Designing a minibinder for a glyoxalase-family protein

The target is a glyoxalase/fosfomycin resistance/dioxygenase domain-containing protein from Bacillota. Its site combines a surface of strands with neighboring loops, and the binder is a helical protein of 89 residues.

Target sequence: MKRSMMQMYVKNSAEAVELYQKAFNATIGNDWRNSDGSCAHVELNSYGQILAISESTDDIIIGNNMQFCFHFEENEAEKVNHAYEVLKDGAKIVGPIGECPFSKCMFALIDKFGVHWCIFN

Starting binder: STPAEEREHRRVLAELVRLRRRDLILQRELNALIAAGSESPAARAARARVRKAQKKVQKRKSRLYLFASMNFTEEHMAEIKRVVDAVQV

Modelled complex:
């Protein structure tokens, strides 16, 4: 295998890049935009994980069979809390941030772009 | 890189240039239709046709950029950015 990345197709992709960059303290790598300012292909490096964001040209169908999981170190609850505070605006909260059987600090939500997250330490 | 890899890079670069030019032309057409300000059925249909064509271009561009990002070197990606960013209409 040469490479893998998380490819996301969303509406309002330029806004999504800004949100995820803030939520995950990401740096921008490859960055190609369409003439309307939307993302043709933008790569964010979030703690070594590449998030690839492109503007969806189709209607969005939000399913229930996929979820992105970030597992932070035990001493990194602040990264979980920060991501929650940024992502929760406009989100559907599936599991509010708090302790669970396997983590001191976990949340699950569907963000405003329809992307499913499960993030914990 | 091999001669085959260089041919593929040149082919993808050429296609991205064509798509960038098309995207810019369609955006100019869309901006002109918006600036005209008409909400007649004909004006709405014209904007919809231009936007539909634009979405087809954007979809193809996104697929090619994904392919390029997975397969090309940093040097080739930098070249794509320089050449494509310089496109004007």
């Amino acid at each position: 295998m040469k490479r893998s990345m998380m490819q996301m197709y969303v509406k309002n992709s330029a806004e999504a890049v800004e949100l995820y960059q803030k939520a995950f303290n990401a740096t921008i790598g490859n960055d190609w935009r369409n003439s309307d300012g939307s993302c043709a292909h933008v790569e964010l490096n979030s703690y070594g994980q590449i998030l690839a964001i492109s503007e969806s040209t189709d209607d969005i169908i939000i399913g229930n069979n996929m979820q992105f999981c970030f597992h932070f170190e035990e001493n990194e609850a602040e990264k979980v809390n920060h991501a929650y505070e940024v992502l929760k605006d406009g989100a559907k909260i599936v599991g509010p941030i708090g302790e669970c059987p396997f983590s001191k600090c976990m949340f699950a939500l569907i963000d405003k772009f329809g992307v499913h997250w499960c993030i914990f330490n | 890189s091999t001669p085959a890899e260089e041919r593929e890079h040149r082919r993808v670069l050429a296609e991205l240039v064509r798509l960038r030019r098309r995207d810019l032309i369609l955006q100019r057409e869309l901006n002109a239709l918006i600036a005209a300000g008409s909400e007649s059925p004909a004006a709405r249909a014209a904007r919809a046709r231009v936007r539909k064509a634009q979405k087809k271009v954007q979809k193809r561009k996104s697929r090619l950029y994904l392919f390029a990002s997975m397969n090309f070197t940093e040097e080739h990606m930098a070249e794509i950015k320089r050449v494509v960013d310089a496109v004007q209409v």

All structures here are models, and the effects on binding are estimates drawn from them, untested by experiment. Each round makes a replacement in the binder and compares it with the reference, the best design so far.

Does Q58L, in helix 2, make the starting design a weaker binder?

Prediction: Yes, much weaker. Q58 rests against the target's N34 and hydrogen bonds to its D36. Leucine keeps the packing but cannot form that bond, the likely cause of the drop. The binder's Q27 also loses touch with D36.

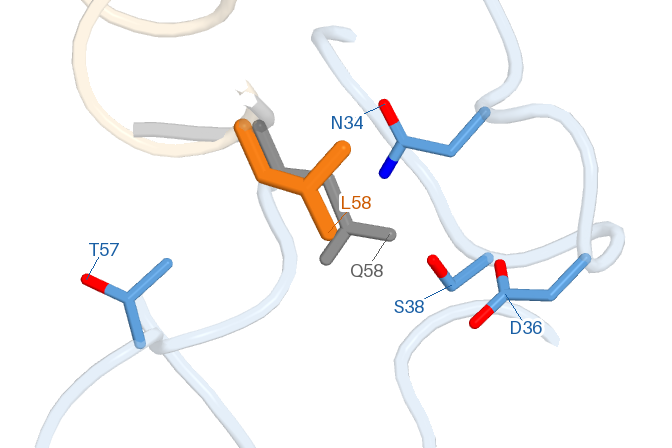
Q58L beside the target's N34, D36, S38 and T57, with the old side chain gray, the new one orange and target residues blue. These views use one predicted model apiece and draw its polar contacts as dashes; the text counts only contacts that most of the models share.

True or false: D23E, in helix 1, strengthens binding.

Prediction: False; binding gets far weaker. D23 hydrogen bonds with the target's S35 through both side chain and backbone. Glutamate keeps the charge but only grazes N34 and S35, and the binder's Q27 lets go of S35 and D36. The extra carbon probably spoils a close fit.

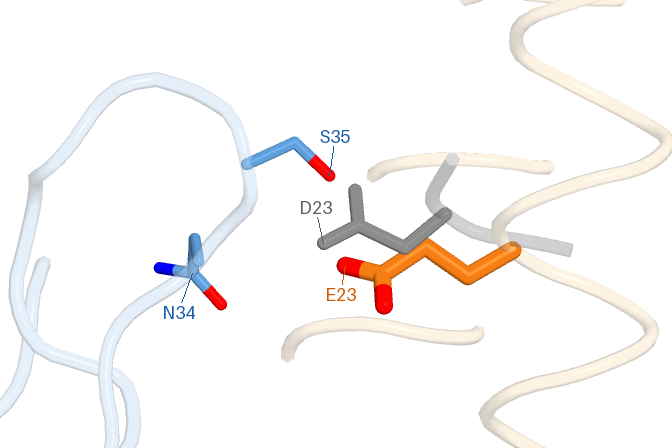
D23E with the target's N34 and S35.

Is my colleague correct that S69D, in helix 2, binds more poorly than the reference?

Prediction: Yes, far more poorly. S69 hydrogen bonds to the target's H41 and E43. Aspartate trades those bonds for a salt bridge to the target's R3 and a hydrogen bond to N30, but puts negative charge beside E43. Repulsion and lost bonds, including some elsewhere, seem to outweigh the gains.

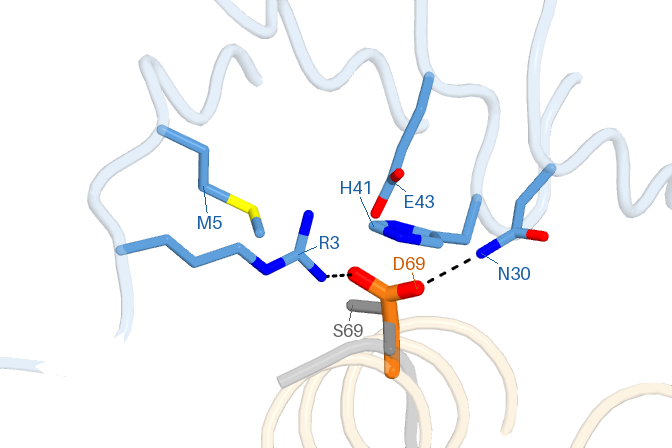
S69D with the target's R3, M5, N30, H41 and E43.

Does the K55H variant, altered in helix 2, bind more tightly than the reference?

Prediction: No, about as tightly. Lysine and histidine both lie against the target's T57, suggesting that this contact does not need lysine's charge. The binder's K59 slips off T57 at no evident cost.

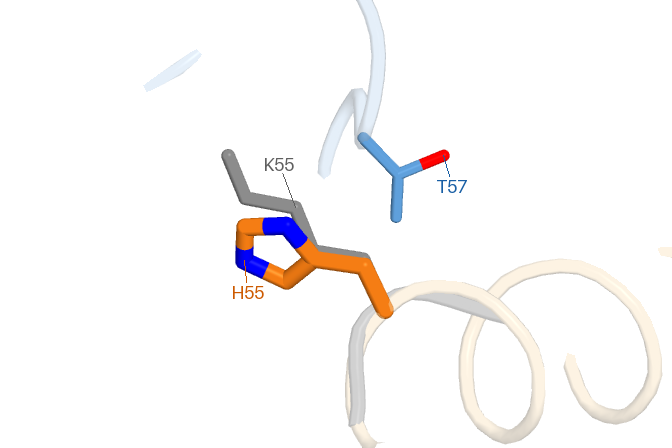
K55H with the target's T57.

Is Q27F, in helix 1, a help, a hindrance or neither?

Prediction: Neither, really. Phenylalanine covers the target's S35 and D36 as glutamine does, but cannot hydrogen bond to S35. The binder's D23 also loses its backbone bond to S35, while R20 gains a bond there that may compensate. The starting design remains the reference.

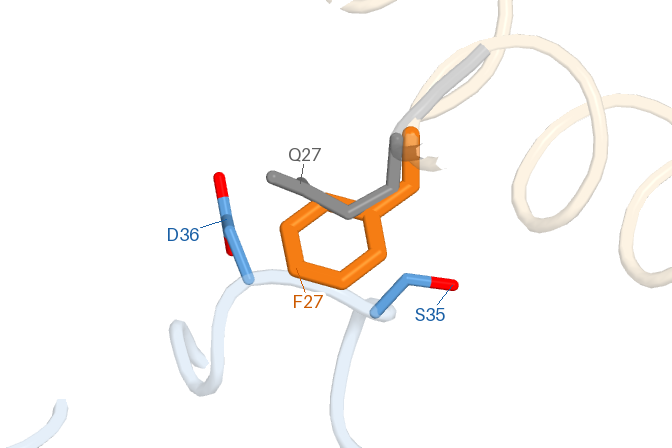
Q27F with the target's S35 and D36.

What's the binding verdict on M77N, in helix 3?

Prediction: Favorable, with stronger binding. Methionine and the smaller, polar asparagine both sit against the target's W32, and the binder's I80 now reaches that ring too. This added packing may contribute, though the contacts do not settle the cause. M77N is carried forward into the reference.

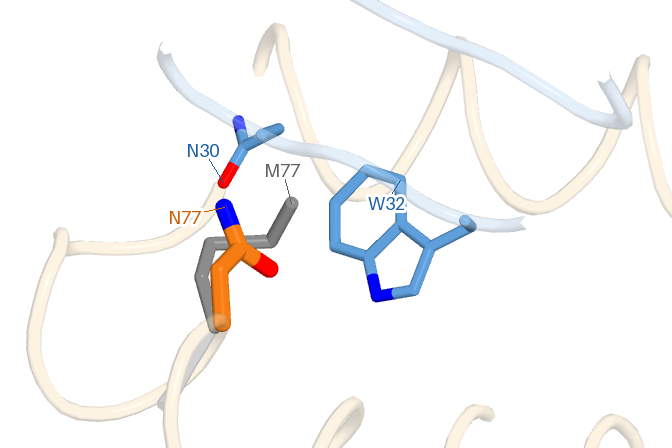
M77N with the target's N30 and W32.

Does Q27E weaken the binder?

Prediction: Yes, it binds more weakly. In this reference, Q27 lies against the target's S35 and D36. Glutamate hydrogen bonds to S35 but gives up that packing, and the binder's D23 loses much of its hold on S35. Since uncharged phenylalanine is tolerated, negative charge near D36 is a plausible culprit.

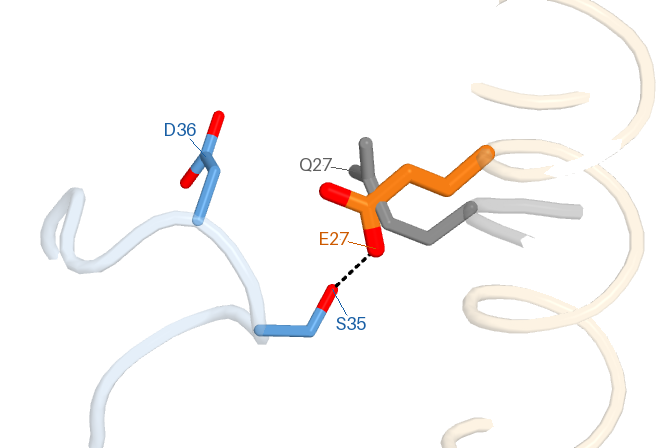
Q27E with the target's S35 and D36.

True or false: R20Y, in helix 1, improves binding.

Prediction: False; binding falls sharply. R20 only brushes the target's R33, N34 and S35. Tyrosine adds a hydrogen bond to the R33 backbone, but the binder's D23 loses most of its contact with S35. The rigid ring may disturb how helix 1 meets this loop.

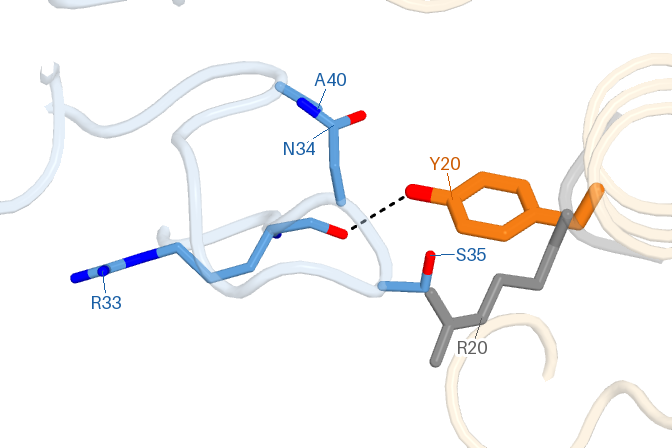
R20Y with the target's R33, N34, S35 and A40.

A colleague thinks I80M, in helix 3, binds more poorly than the reference. Is that so?

Prediction: No, binding is comparable. Isoleucine leans on the target's W32, whereas flexible methionine hardly reaches it. This packing appears dispensable, which casts doubt on it as the explanation for M77N.

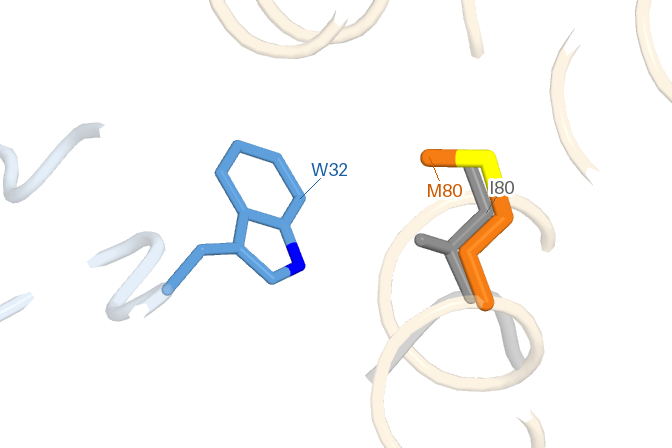
I80M with the target's W32.

Does K59A, in helix 2, give tighter binding than the reference?

Prediction: No, much the same. Alanine still touches the target's T57 but gives up lysine's salt bridge to D58, and the binder's I80 leaves W32. The bridge seems worth little, as is common where water competes for the charges.

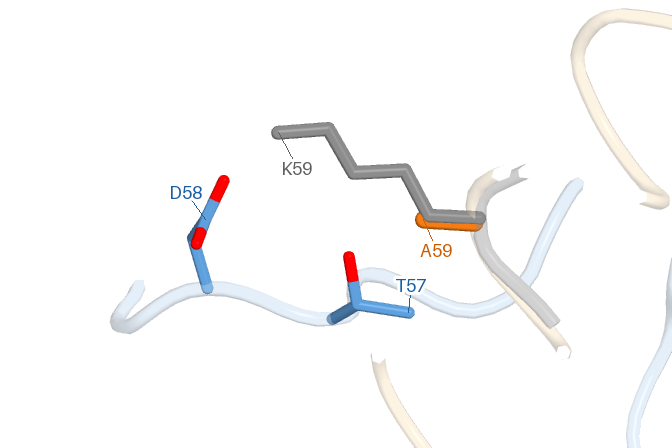
K59A with the target's T57 and D58.

Would you call Q58D a help, a hindrance or neither?

Prediction: A serious hindrance. Shorter than glutamine, aspartate loses the packing on the target's N34 and cannot donate a hydrogen bond to D36. The binder's D23 and Q27 also loosen from S35. Leucine lacks the D36 bond too, which points to a need for a donor here.

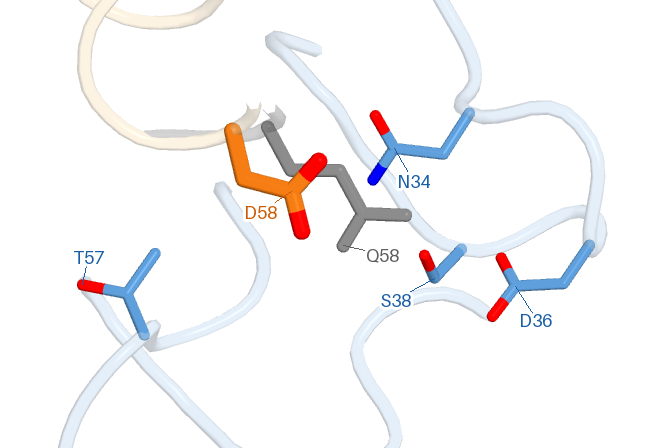
Q58D with the target's N34, D36, S38 and T57.

What's the verdict on S62V, in helix 2?

Prediction: Indifferent, with no real change. Valine exchanges serine's hydrogen bond to the target's A40 backbone for packing against Y9 and S54. The binder's D23 loses much of its contact with the target's S35, but R20 and Q58 gain hydrogen bonds nearby. These changes apparently balance.

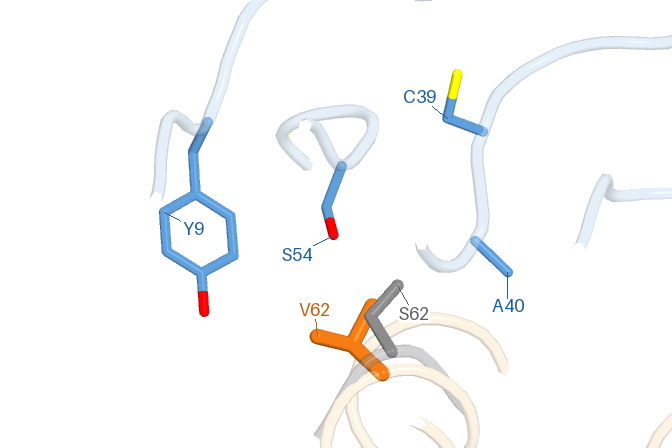
S62V with the target's Y9, C39, A40 and S54.

Does Q54E, in helix 2, make this a weaker binder?

Prediction: Yes, considerably weaker. Q54 hydrogen bonds to the target's S35, while glutamate finds no lasting partner. The binder's R51 loses its salt bridge to the target's D36, and D23 and Q27 stop packing on S35. Added negative charge probably unsettles the contacts around this acidic loop.

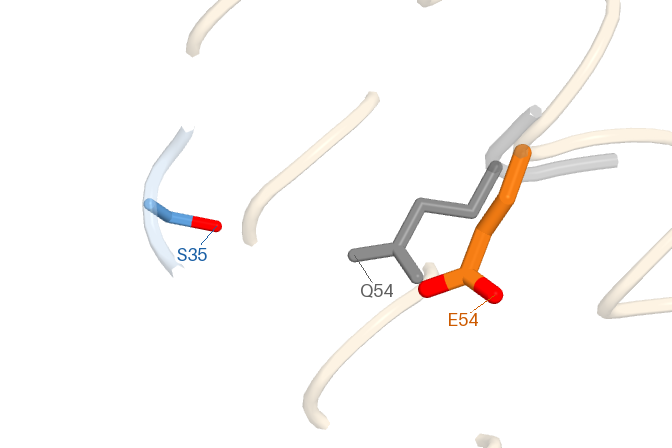
Q54E with the target's S35.

True or false: K61R, in helix 2, strengthens binding.

Prediction: True, binding improves. Lysine hydrogen bonds to the target's N34. Arginine, with its broader set of donors, keeps that bond and also reaches the R33 backbone, which likely explains the gain. The binder's Q54 releases S35 and I80 leaves W32, so neither contact looks essential. K61R joins M77N in the reference.

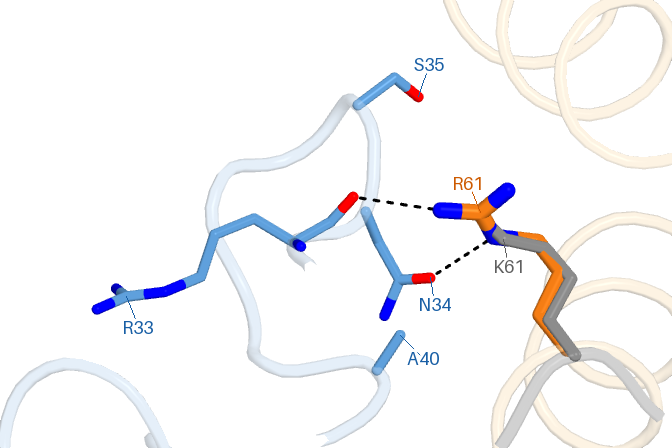
K61R with the target's R33, N34, S35 and A40.

Is my colleague justified in expecting D23E to bind more poorly than this new reference?

Prediction: Yes, more poorly, though the drop is smaller than before. Glutamate now keeps most of aspartate's contacts with the target's S35. However, the binder's Q27 and Q58 lose the target's D36, and R61 loses the R33 backbone. The longer side chain seems to fit only at its neighbors' expense.

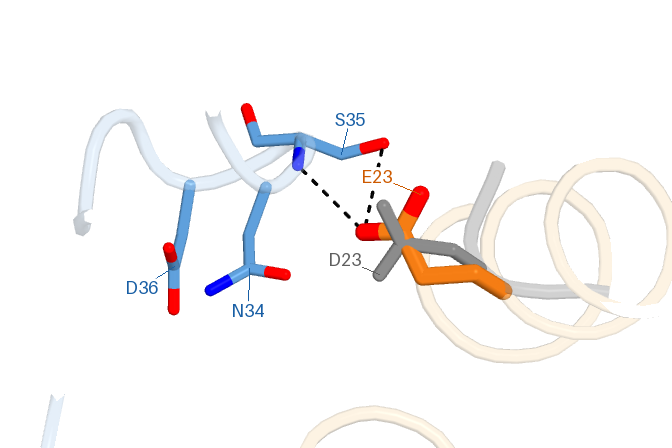
D23E with the target's N34, S35 and D36.

Does Y65R, in helix 2, bind more tightly than the reference?

Prediction: No, far less tightly. Y65 nestles against the target's W32, A40 and H41. With arginine, the model cannot place the binder reliably, so the new contacts are unknown. A flexible, charged chain is presumably a poor substitute for a ring on this largely aromatic patch.

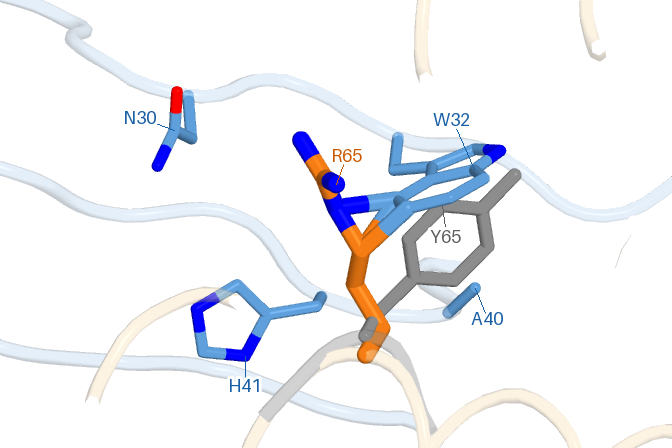
Y65R with the target's N30, W32, A40 and H41.

And your verdict on N77L: help, hindrance or neither?

Prediction: Neither. Leucine meets the target's W32 just as asparagine does, so polarity is unlikely to explain asparagine's advantage over methionine. A shorter side chain may simply fit better. The reference keeps N77.

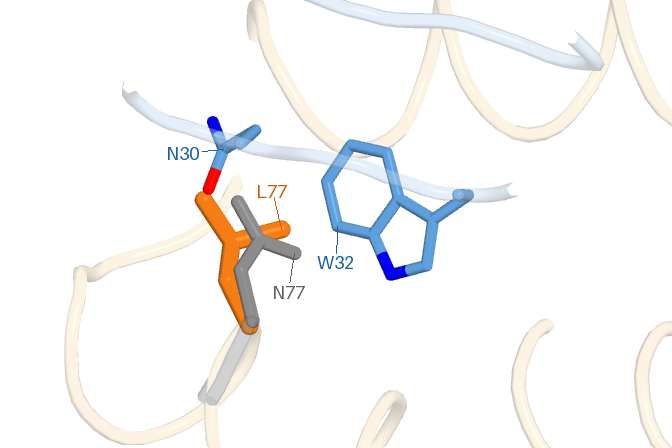
N77L with the target's N30 and W32.

The best design overall carries M77N and K61R. It is predicted to bind far better than the start, and its interface is modeled with confidence.

Final binder: STPAEEREHRRVLAELVRLRRRDLILQRELNALIAAGSESPAARAARARVRKAQKKVQKRRSRLYLFASMNFTEEHNAEIKRVVDAVQV

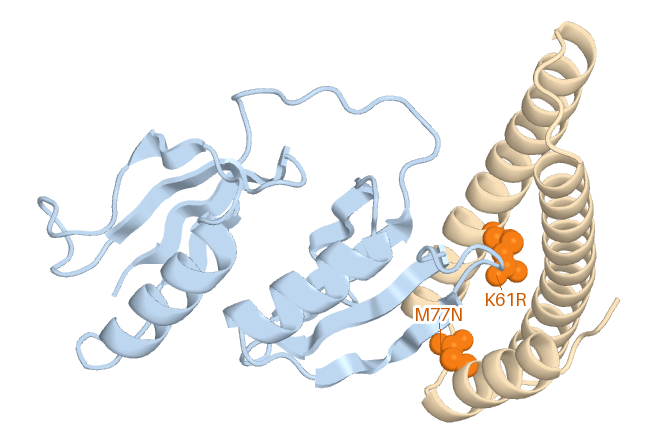
The final complex, with the target pale blue, the binder pale orange and the side chains changed by M77N and K61R as orange spheres.

What does this target want from a binder? The predictions favor close polar contacts with its loop from R33 to D36: a short aspartate at binder position 23 for S35, glutamine at 58 for N34 and D36, and arginine at 61 for N34 and the R33 backbone. On the strands, they favor tyrosine at 65 against W32, A40 and H41, a small uncharged serine at 69 beside H41 and E43, and asparagine or leucine at 77 against W32.

Binder positions 55, 59, 62 and 80 tolerate the replacements tried, and 27 accepts phenylalanine. The predictions argue against new acids at 27, 54, 58 or 69, near the target's D36 or E43, and against leucine at 58, a longer acid at 23, tyrosine at 20 or arginine at 65. A new bond is not expected to help if it costs the contacts around it.